# Substitutions in a nanobody directed at a Bradyrhizobium HEPN domain protein

Target, a HEPN domain-containing protein from Bradyrhizobium: MNNQVPLGILANQFWHEAVAYLRAADTLIRDASAMDTIPPTYFMMSHSLELMLKAYLLSRDVPYLEVFGLQHHILKAYEKAKSLGLVVDVEHAEAMTERLSDFHKVHLFRYPVVSKEDGSLLLRGTLVRPTEVLQIIEAIGTKISSSVMFARLNAARHGDFPTETWHMGMPAGEDADASE

Starting binder, a nanobody (VHH) of 125 residues: QVQLQESGGGLVQAGGSLRLSCAASGRTLLIWVMGWFRQAPGKEREFVATIRTGDGSTYYTDSVKGRFTISRDNAKNTVYLQMNSLKPDDTAVYYCAATRPSDVRTTNEDEYDYWGQGTQVTVSS

In silico complex, binder last:
């Protein structure tokens, strides 16, 4: 079975999963009886943001091996995306990305540090509620969505979109840093 | 709070085309289901089309399949309804609606949390 996937199609797959995680987080936020779900809600939002940023990178023809090499470093993915033209003019986006990235990349923190009263996250001196964190991630997503859609449509229409040799779950026959 | 503003309605000859727009404000609607309903004079409001804004999946009532296309522009927080091959039976007030995460096949108007004021579409013979 050939696992080669056009980068635009792979970007769209990452995007769909990112949106699914964000929808799941929204569902948990709306469940008023479940304050104990705040940590998993933040995990889902963090994972959604990671996947959105990686979808953007793939839509900009970053090779999958390089995207894979970012592992769970949300902030590194964010900075790479900005270097490739992503303009994020959303209030709190950088502070939130930094905060969520800390939880994602270091094994010492399993859950976000949040308010006991309402699950709020502290962003540079301002408490931000879970629904507001979700809205910030939605806003970041709107800056990414068009690049992913364009890449998917070009891959579907032309068949000449940049491609990557890739076996599901593992890069085929090459190390992440082998090509320059 | 979400506000929805429709535009693009008007008078058109049968066989013609119109494009409706629904601009959302107050909140980004990336993970929402948005849709169009219509109400002809003396009739109940009926489902026309929906789109899940995040992944672009769509659903249509049978009478408009192949003639109407719903689409979105997430950067503009806007949903469109392209209406082609219009028939007099398409004459109605068209309403934009939005609801939080749901199946794209959410066709019951009672499940929609936010509504626009409507825009008139009139198709003359």

The site lay on target helices and drew on two stretches of sequence, W15 to R30 and L134 to R152. It combined nonpolar side chains (W15, V19, L22) with charged ones (R23, D26, R30, E138). In the starting design, the binder's CDR1 loop spanned both stretches, CDR2 met target W15, H16 and R23, and CDR3 lay against R23, D26 and R30. Framework residue N74 formed a hydrogen bond with target S145. Positions are counted consecutively along each chain, not by an antibody numbering scheme.

All structures and binding effects described here were computed, and none was measured. Each round made one substitution in the working design, the best sequence found up to that point.

Round 1. Following R27→E in CDR1, the binder was predicted to hold the target far less tightly. R27 had packed against target Q135, whereas the variant could not be placed on the target with any confidence. The substitution reversed a charge near a surface bearing the acidic D26 and E138, so repulsion is a plausible cause, although no reliable structure was available to confirm it. R27 was retained.

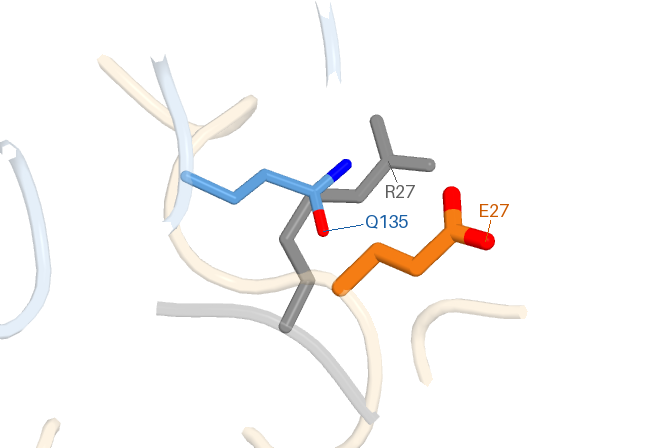
R27→E beside target Q135, with the variant laid onto the earlier design's pose; in close-ups the old side chain is gray, the new one orange and target residues blue. Each close-up shows one of several predicted models, with close polar atoms joined by dashes; the text counts only contacts that most of the models share.

Round 2. Of the working design and the I31→L variant, the better predicted binder was the working design. I31, in CDR1, had packed against target L22, R23, D26 and E138, and its backbone had formed a hydrogen bond to E138. Leucine reached the same four residues, but the pose shifted, and the backbone bonds to E138 from both position 31 and binder L30 disappeared. Binder N74 gained a contact with target T142. Leucine has the same atoms as isoleucine but branches farther from the backbone, and this difference in shape may have been enough to unseat the loop.

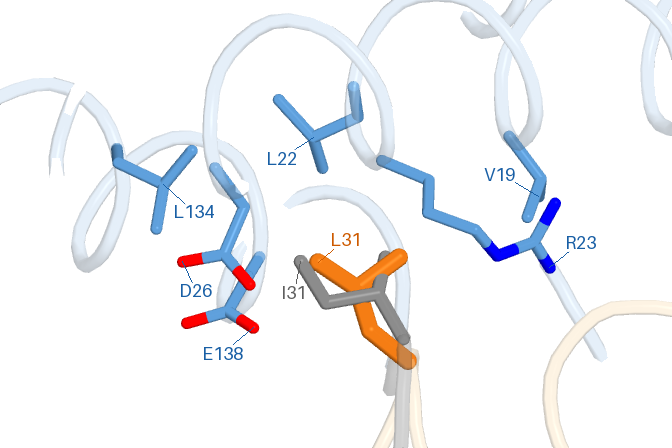
I31→L among target V19, L22, R23, D26, L134 and E138.

Round 3. Introduced into CDR2, R52→N gave a severely compromised predicted affinity. R52 had packed against target R23, bringing two positive charges close together. Asparagine removed that apparent conflict, yet no dependable model of the complex emerged. Arginine may have contributed more through packing, or through support of the neighboring loops, than it cost in repulsion. It stayed in place.

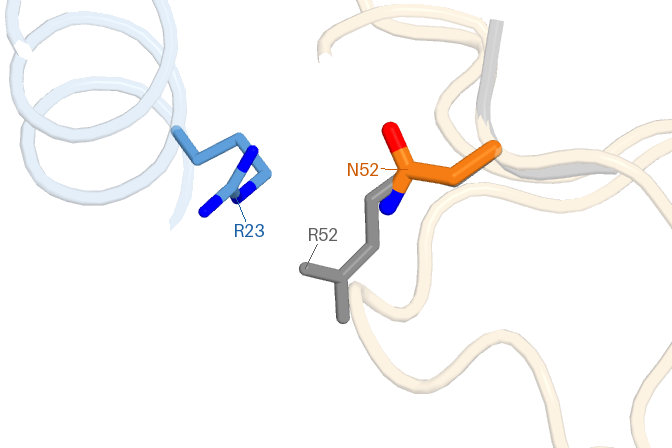
R52→N near target R23, with the variant laid onto the earlier design's pose.

Round 4. The R52→P variant looked, in the prediction, like a long step backward. The contact with target R23 again gave way to an uncertain binding arrangement. Proline restricts the backbone and lacks an amide hydrogen, which could have distorted CDR2. Since asparagine had also fared badly, however, the simpler inference was that both variants lacked something supplied by the long arginine side chain.

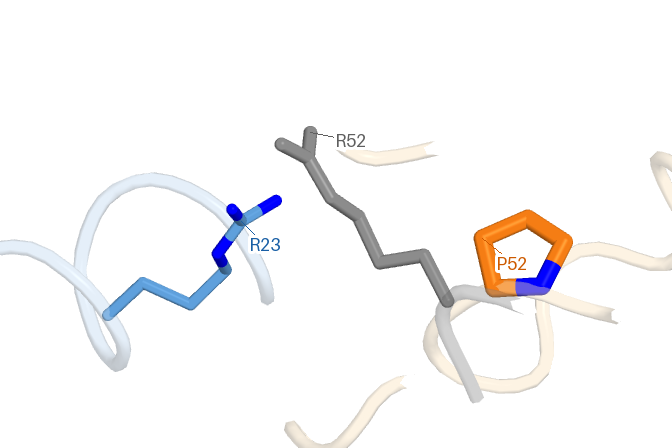
R52→P near target R23.

Round 5. With G54→W in CDR2, binding was expected to increase relative to the working design. Glycine had offered only a backbone hydrogen bond to target W15. Tryptophan preserved this bond and added packing against V19 and R23. Its broad ring suits both a nonpolar valine and the long flank of an arginine, and covering this surface probably accounted for the gain. The surrounding interface also adjusted. Binder T28 reached target A139, L30 reached T142, and W32 formed a hydrogen bond to E138. Binder I31 lost its packing on L22 and E138, and R52 no longer held its charge close to target R23. W54 entered the working design.

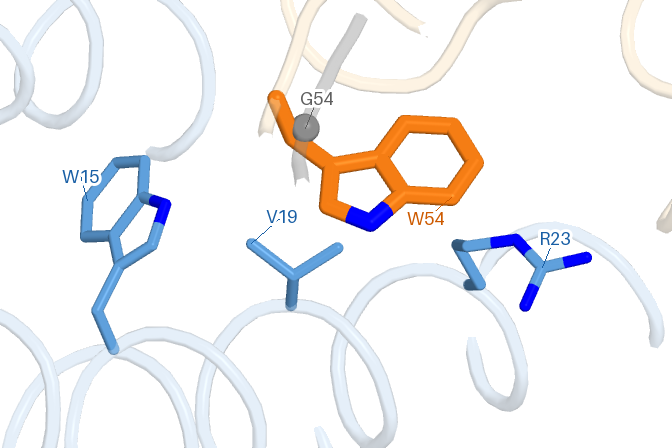
G54→W with target W15, V19 and R23.

Round 6. Following P101→K in CDR3, the model predicted tighter binding. By this stage P101 only grazed target R23, and lysine did no more, so direct contact did not explain the result. The differences lay elsewhere. Binder R27 formed a salt bridge with target D26, while I31 recovered its packing on L22 and gained a backbone hydrogen bond to R23. The bond from binder W32 to E138 and the packing of binder R100 on D26 were lost. Removing a rigid proline may have let the loops settle differently. K101 was carried forward with W54.

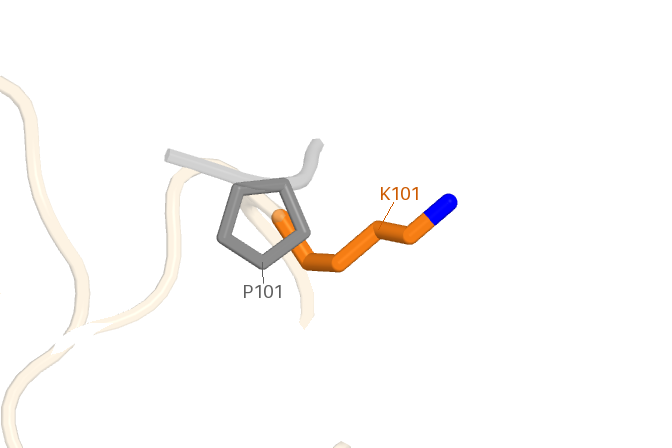
P101→K, with no target residue close enough to be drawn.

Round 7. Between the working design and the S102→Y variant, the prediction favored neither. Serine at this CDR3 position made only marginal contact with target R23, and the much larger tyrosine did the same. An aromatic ring can add binding energy when it has a surface to cover, but this one apparently found little. S102 was kept.

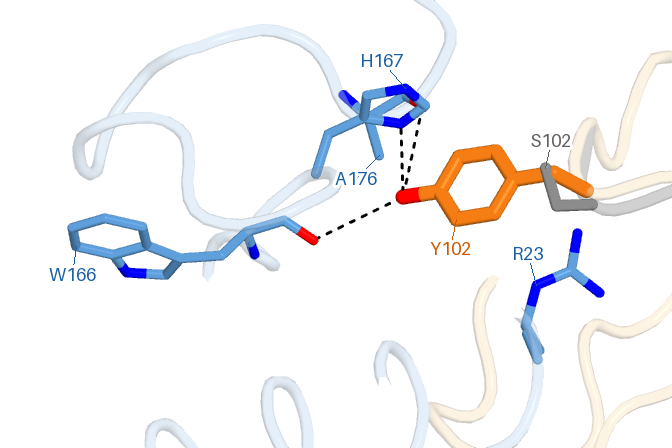
S102→Y with target R23, W166, H167 and A176, the old binder laid onto the new pose.

Round 8. Placed in CDR3, R100→L lowered the predicted affinity. R100 had formed a salt bridge with target D26 and a backbone hydrogen bond to R23, and had packed against R30 despite their shared positive charge. Leucine kept the backbone bond and the packing, while removing both the attraction to D26 and the repulsion from R30. It seemingly offered nothing to make up for the salt bridge, though one variant could not show that the bridge itself was required. The substitution was set aside.

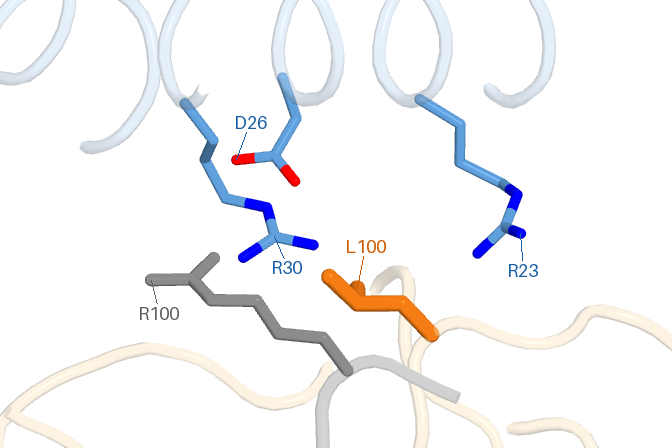
R100→L with target R23, D26 and R30.

Round 9. The I31→V variant appeared to be a step backward in computed binding. Valine maintained the backbone hydrogen bond to target R23 and the packing against L22 and R23. It also touched V19, but no longer packed against D26 or E138. Valine branches as isoleucine does and is one carbon shorter. Together with round 2, this suggested that the position depended on both the length and the branching of isoleucine, which remained.

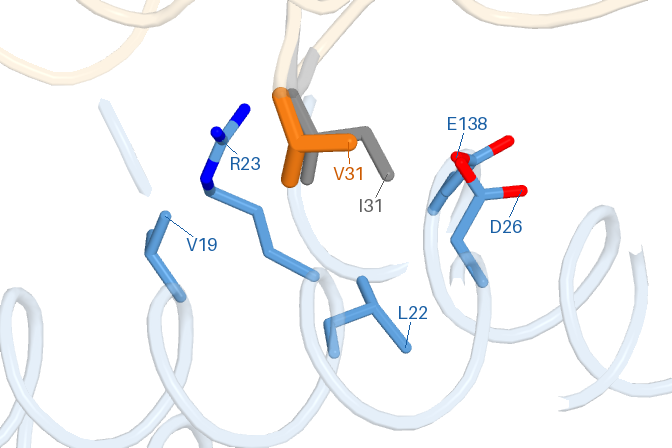
I31→V among target V19, L22, R23, D26 and E138.

Round 10. With R100→P, binding was expected to rise above that of the working design. Like leucine, proline kept the backbone hydrogen bond to target R23 and the packing on R30, and gave up both charge interactions. The salt bridge from this position was therefore dispensable, and relief of repulsion could not alone explain the gain. With proline, binder W32 formed a hydrogen bond to target D26 and binder R27 packed against E138, while T28 lost its contact with E138. The compact ring may have fixed CDR3 in a useful shape or left room for W32 to reach D26. P100 joined W54 and K101 in the working design.

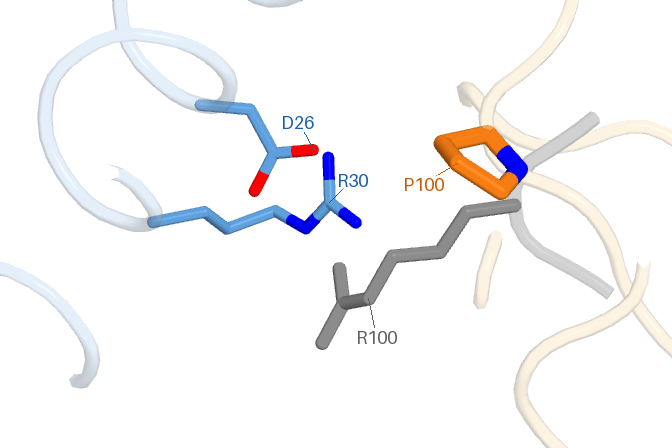
R100→P with target D26 and R30.

Round 11. Following G56→F in CDR2, the binder was predicted to bind about as tightly as before. Glycine had only brushed target M149, whereas phenylalanine packed against it. Aromatic rings pair well with methionine, but this contact at the margin of the site brought no evident benefit, perhaps because it was too exposed. G56 was retained.

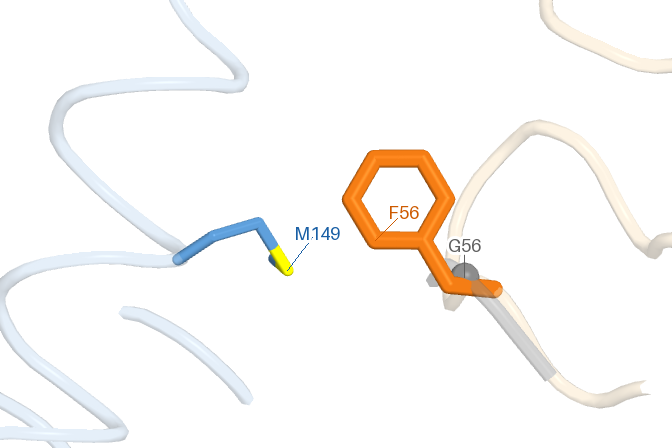
G56→F beside target M149.

Round 12. Of the working design and the W54→I variant, the working design was by far the better predicted binder. W54 packed against target W15, V19 and R23 and held a backbone hydrogen bond to W15. Isoleucine kept only the contact with V19, and the adjacent binder residue D55 lost its packing on target H16. Nonpolar character alone was evidently insufficient. Even glycine had supported the backbone bond, so isoleucine, branched close to the main chain, may have disturbed the loop as well as covering less surface.

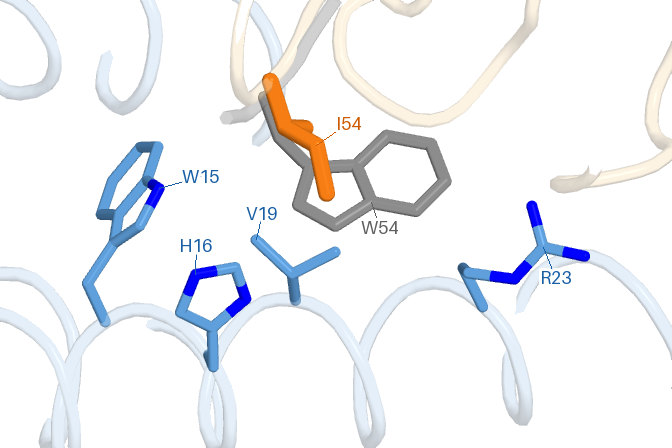
W54→I with target W15, H16, V19 and R23.

Round 13. Introduced into CDR1, L30→K sharply reduced the predicted affinity. L30 lay against target W15, E138, G141 and T142, with its backbone hydrogen-bonded to E138. The lysine variant yielded no trustworthy structure of the complex. Glycine has no side chain, so G141 leaves a hollow on the helix beside W15, which leucine appeared to fill. A charged group would be costly to bury there, even with E138 nearby.

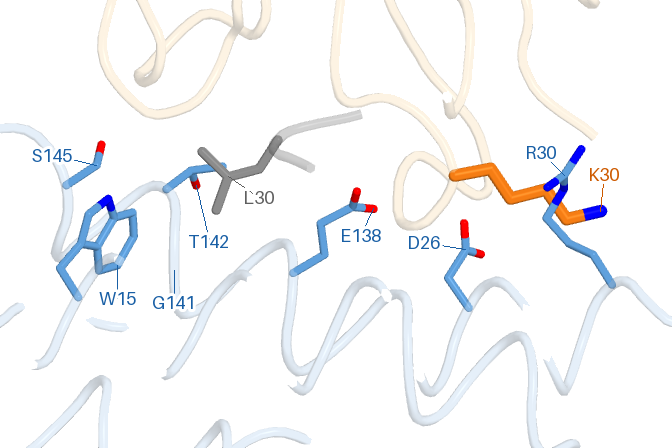
L30→K among target W15, D26, R30, E138, G141, T142 and S145, with the variant laid onto the earlier design's pose.

Round 14. The L30→E variant looked like a major setback in the prediction. Its position on the target was likewise unresolved. Glutamate might have been repelled by target E138, but charges of both signs had now fared badly. Loss of the nonpolar fit against W15 and G141 was the likelier common cause, and leucine was kept.

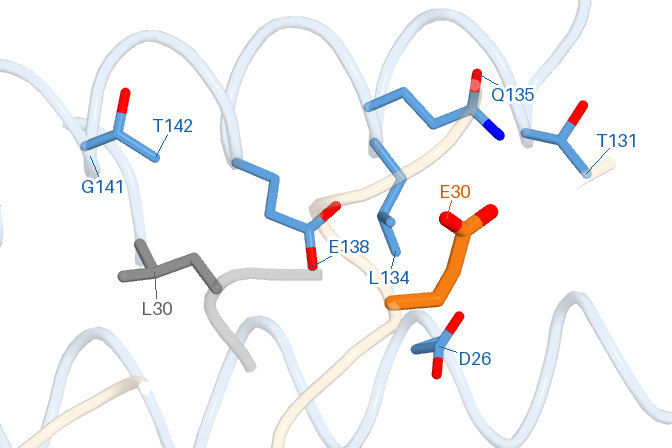
L30→E with target D26, T131, L134, Q135, E138, G141 and T142, the variant laid onto the earlier design's pose.

Round 15. With S57→D in CDR2, binding was expected to stay roughly level. Neither serine nor aspartate made a persistent contact with the target. The added charge presumably remained in solvent, where it had little influence, and the working design was unchanged.

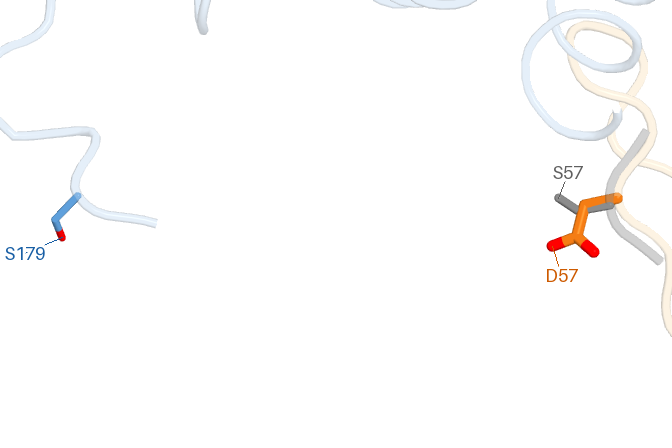
S57→D with target S179.

Round 16. Following L30→G, the binder was predicted to bind far more weakly. Leucine's contacts with target W15, E138, G141 and T142 were once more replaced by an arrangement too uncertain to interpret. Glycine carries no charge, so charge could not account for all three results at this position. Added flexibility may have contributed, but the feature shared by all three variants was the absence of leucine's nonpolar side chain. L30 stayed.

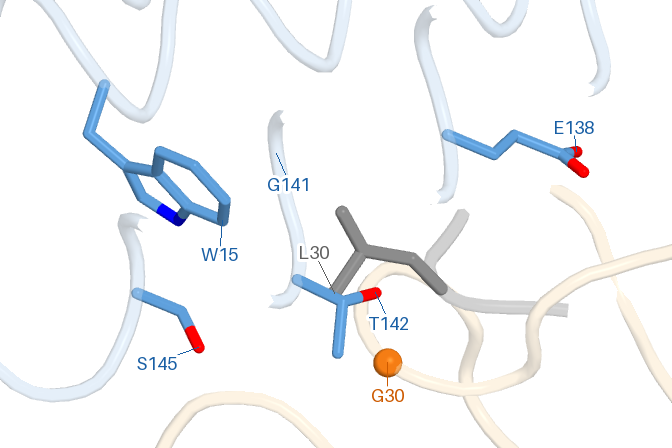
L30→G among target W15, E138, G141, T142 and S145.

Round 17. Between the working design and the G26→P variant, neither was clearly the better predicted binder. Binder G26, at the start of CDR1, had made slight contact with target Q135, and proline packed against that residue. The loop apparently tolerated the stiffer backbone, but a small contact with a polar side chain added little. The substitution was not adopted.

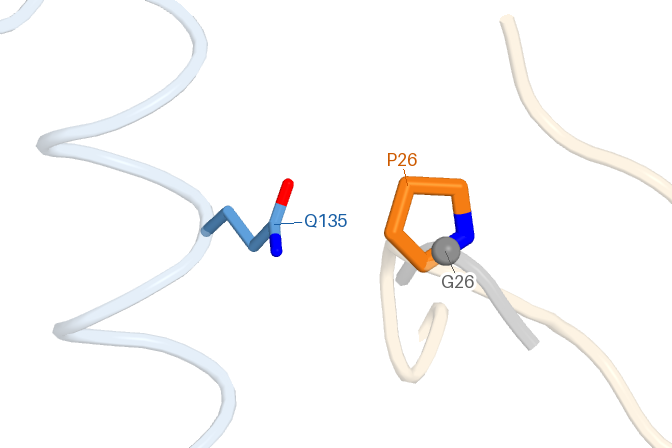
G26→P beside target Q135.

The best design overall was the one reached in round 10, carrying G54→W, R100→P and P101→K. Its interface was modelled with confidence, and it was predicted to bind far better than the starting design.

Final sequence: QVQLQESGGGLVQAGGSLRLSCAASGRTLLIWVMGWFRQAPGKEREFVATIRTWDGSTYYTDSVKGRFTISRDNAKNTVYLQMNSLKPDDTAVYYCAATPKSDVRTTNEDEYDYWGQGTQVTVSS

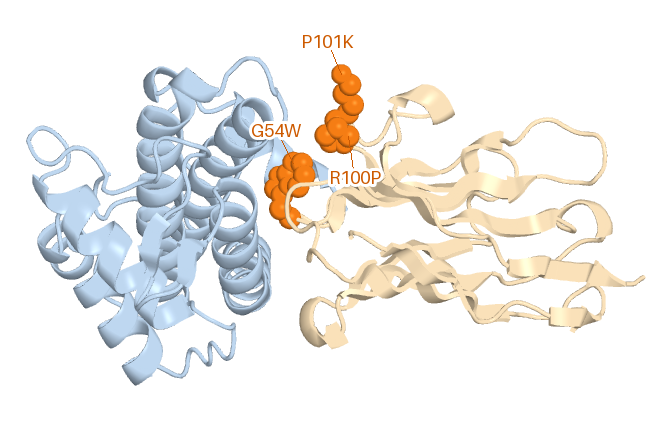
The whole final complex, with the target pale blue, the binder pale orange and the side chains that differ from the start shown as orange spheres.

For this target, the predictions favored an interface built on closely fitting nonpolar side chains in CDR1 and CDR2. They called for leucine at binder position 30, against target W15, E138, G141 and T142, and for isoleucine at 31, against L22, R23, D26 and E138. The backbones of these two residues added hydrogen bonds to E138 and, from I31, to R23. Position 54 was best served by a broad aromatic ring, with tryptophan spanning target W15, V19 and R23.

Around this core, the models favored arginine at binder position 27, which in the final design formed salt bridges with target D26 and E138. In CDR3 they preferred proline at 100, against target R30, and lysine over proline at 101, where the benefit seemed indirect. Binder T28, W32, D55 and N74 supplied further contacts but were never varied.

The predictions argued against an acid at binder position 27, a charge or glycine at 30, leucine or valine at 31, isoleucine at 54 and leucine at 100. Replacing R52 with asparagine or proline was also strongly disfavored in the starting design, although R52 was not among the final contacts. The substitutions tried at the peripheral positions 26, 56, 57 and 102 made little predicted difference, even when they added a contact.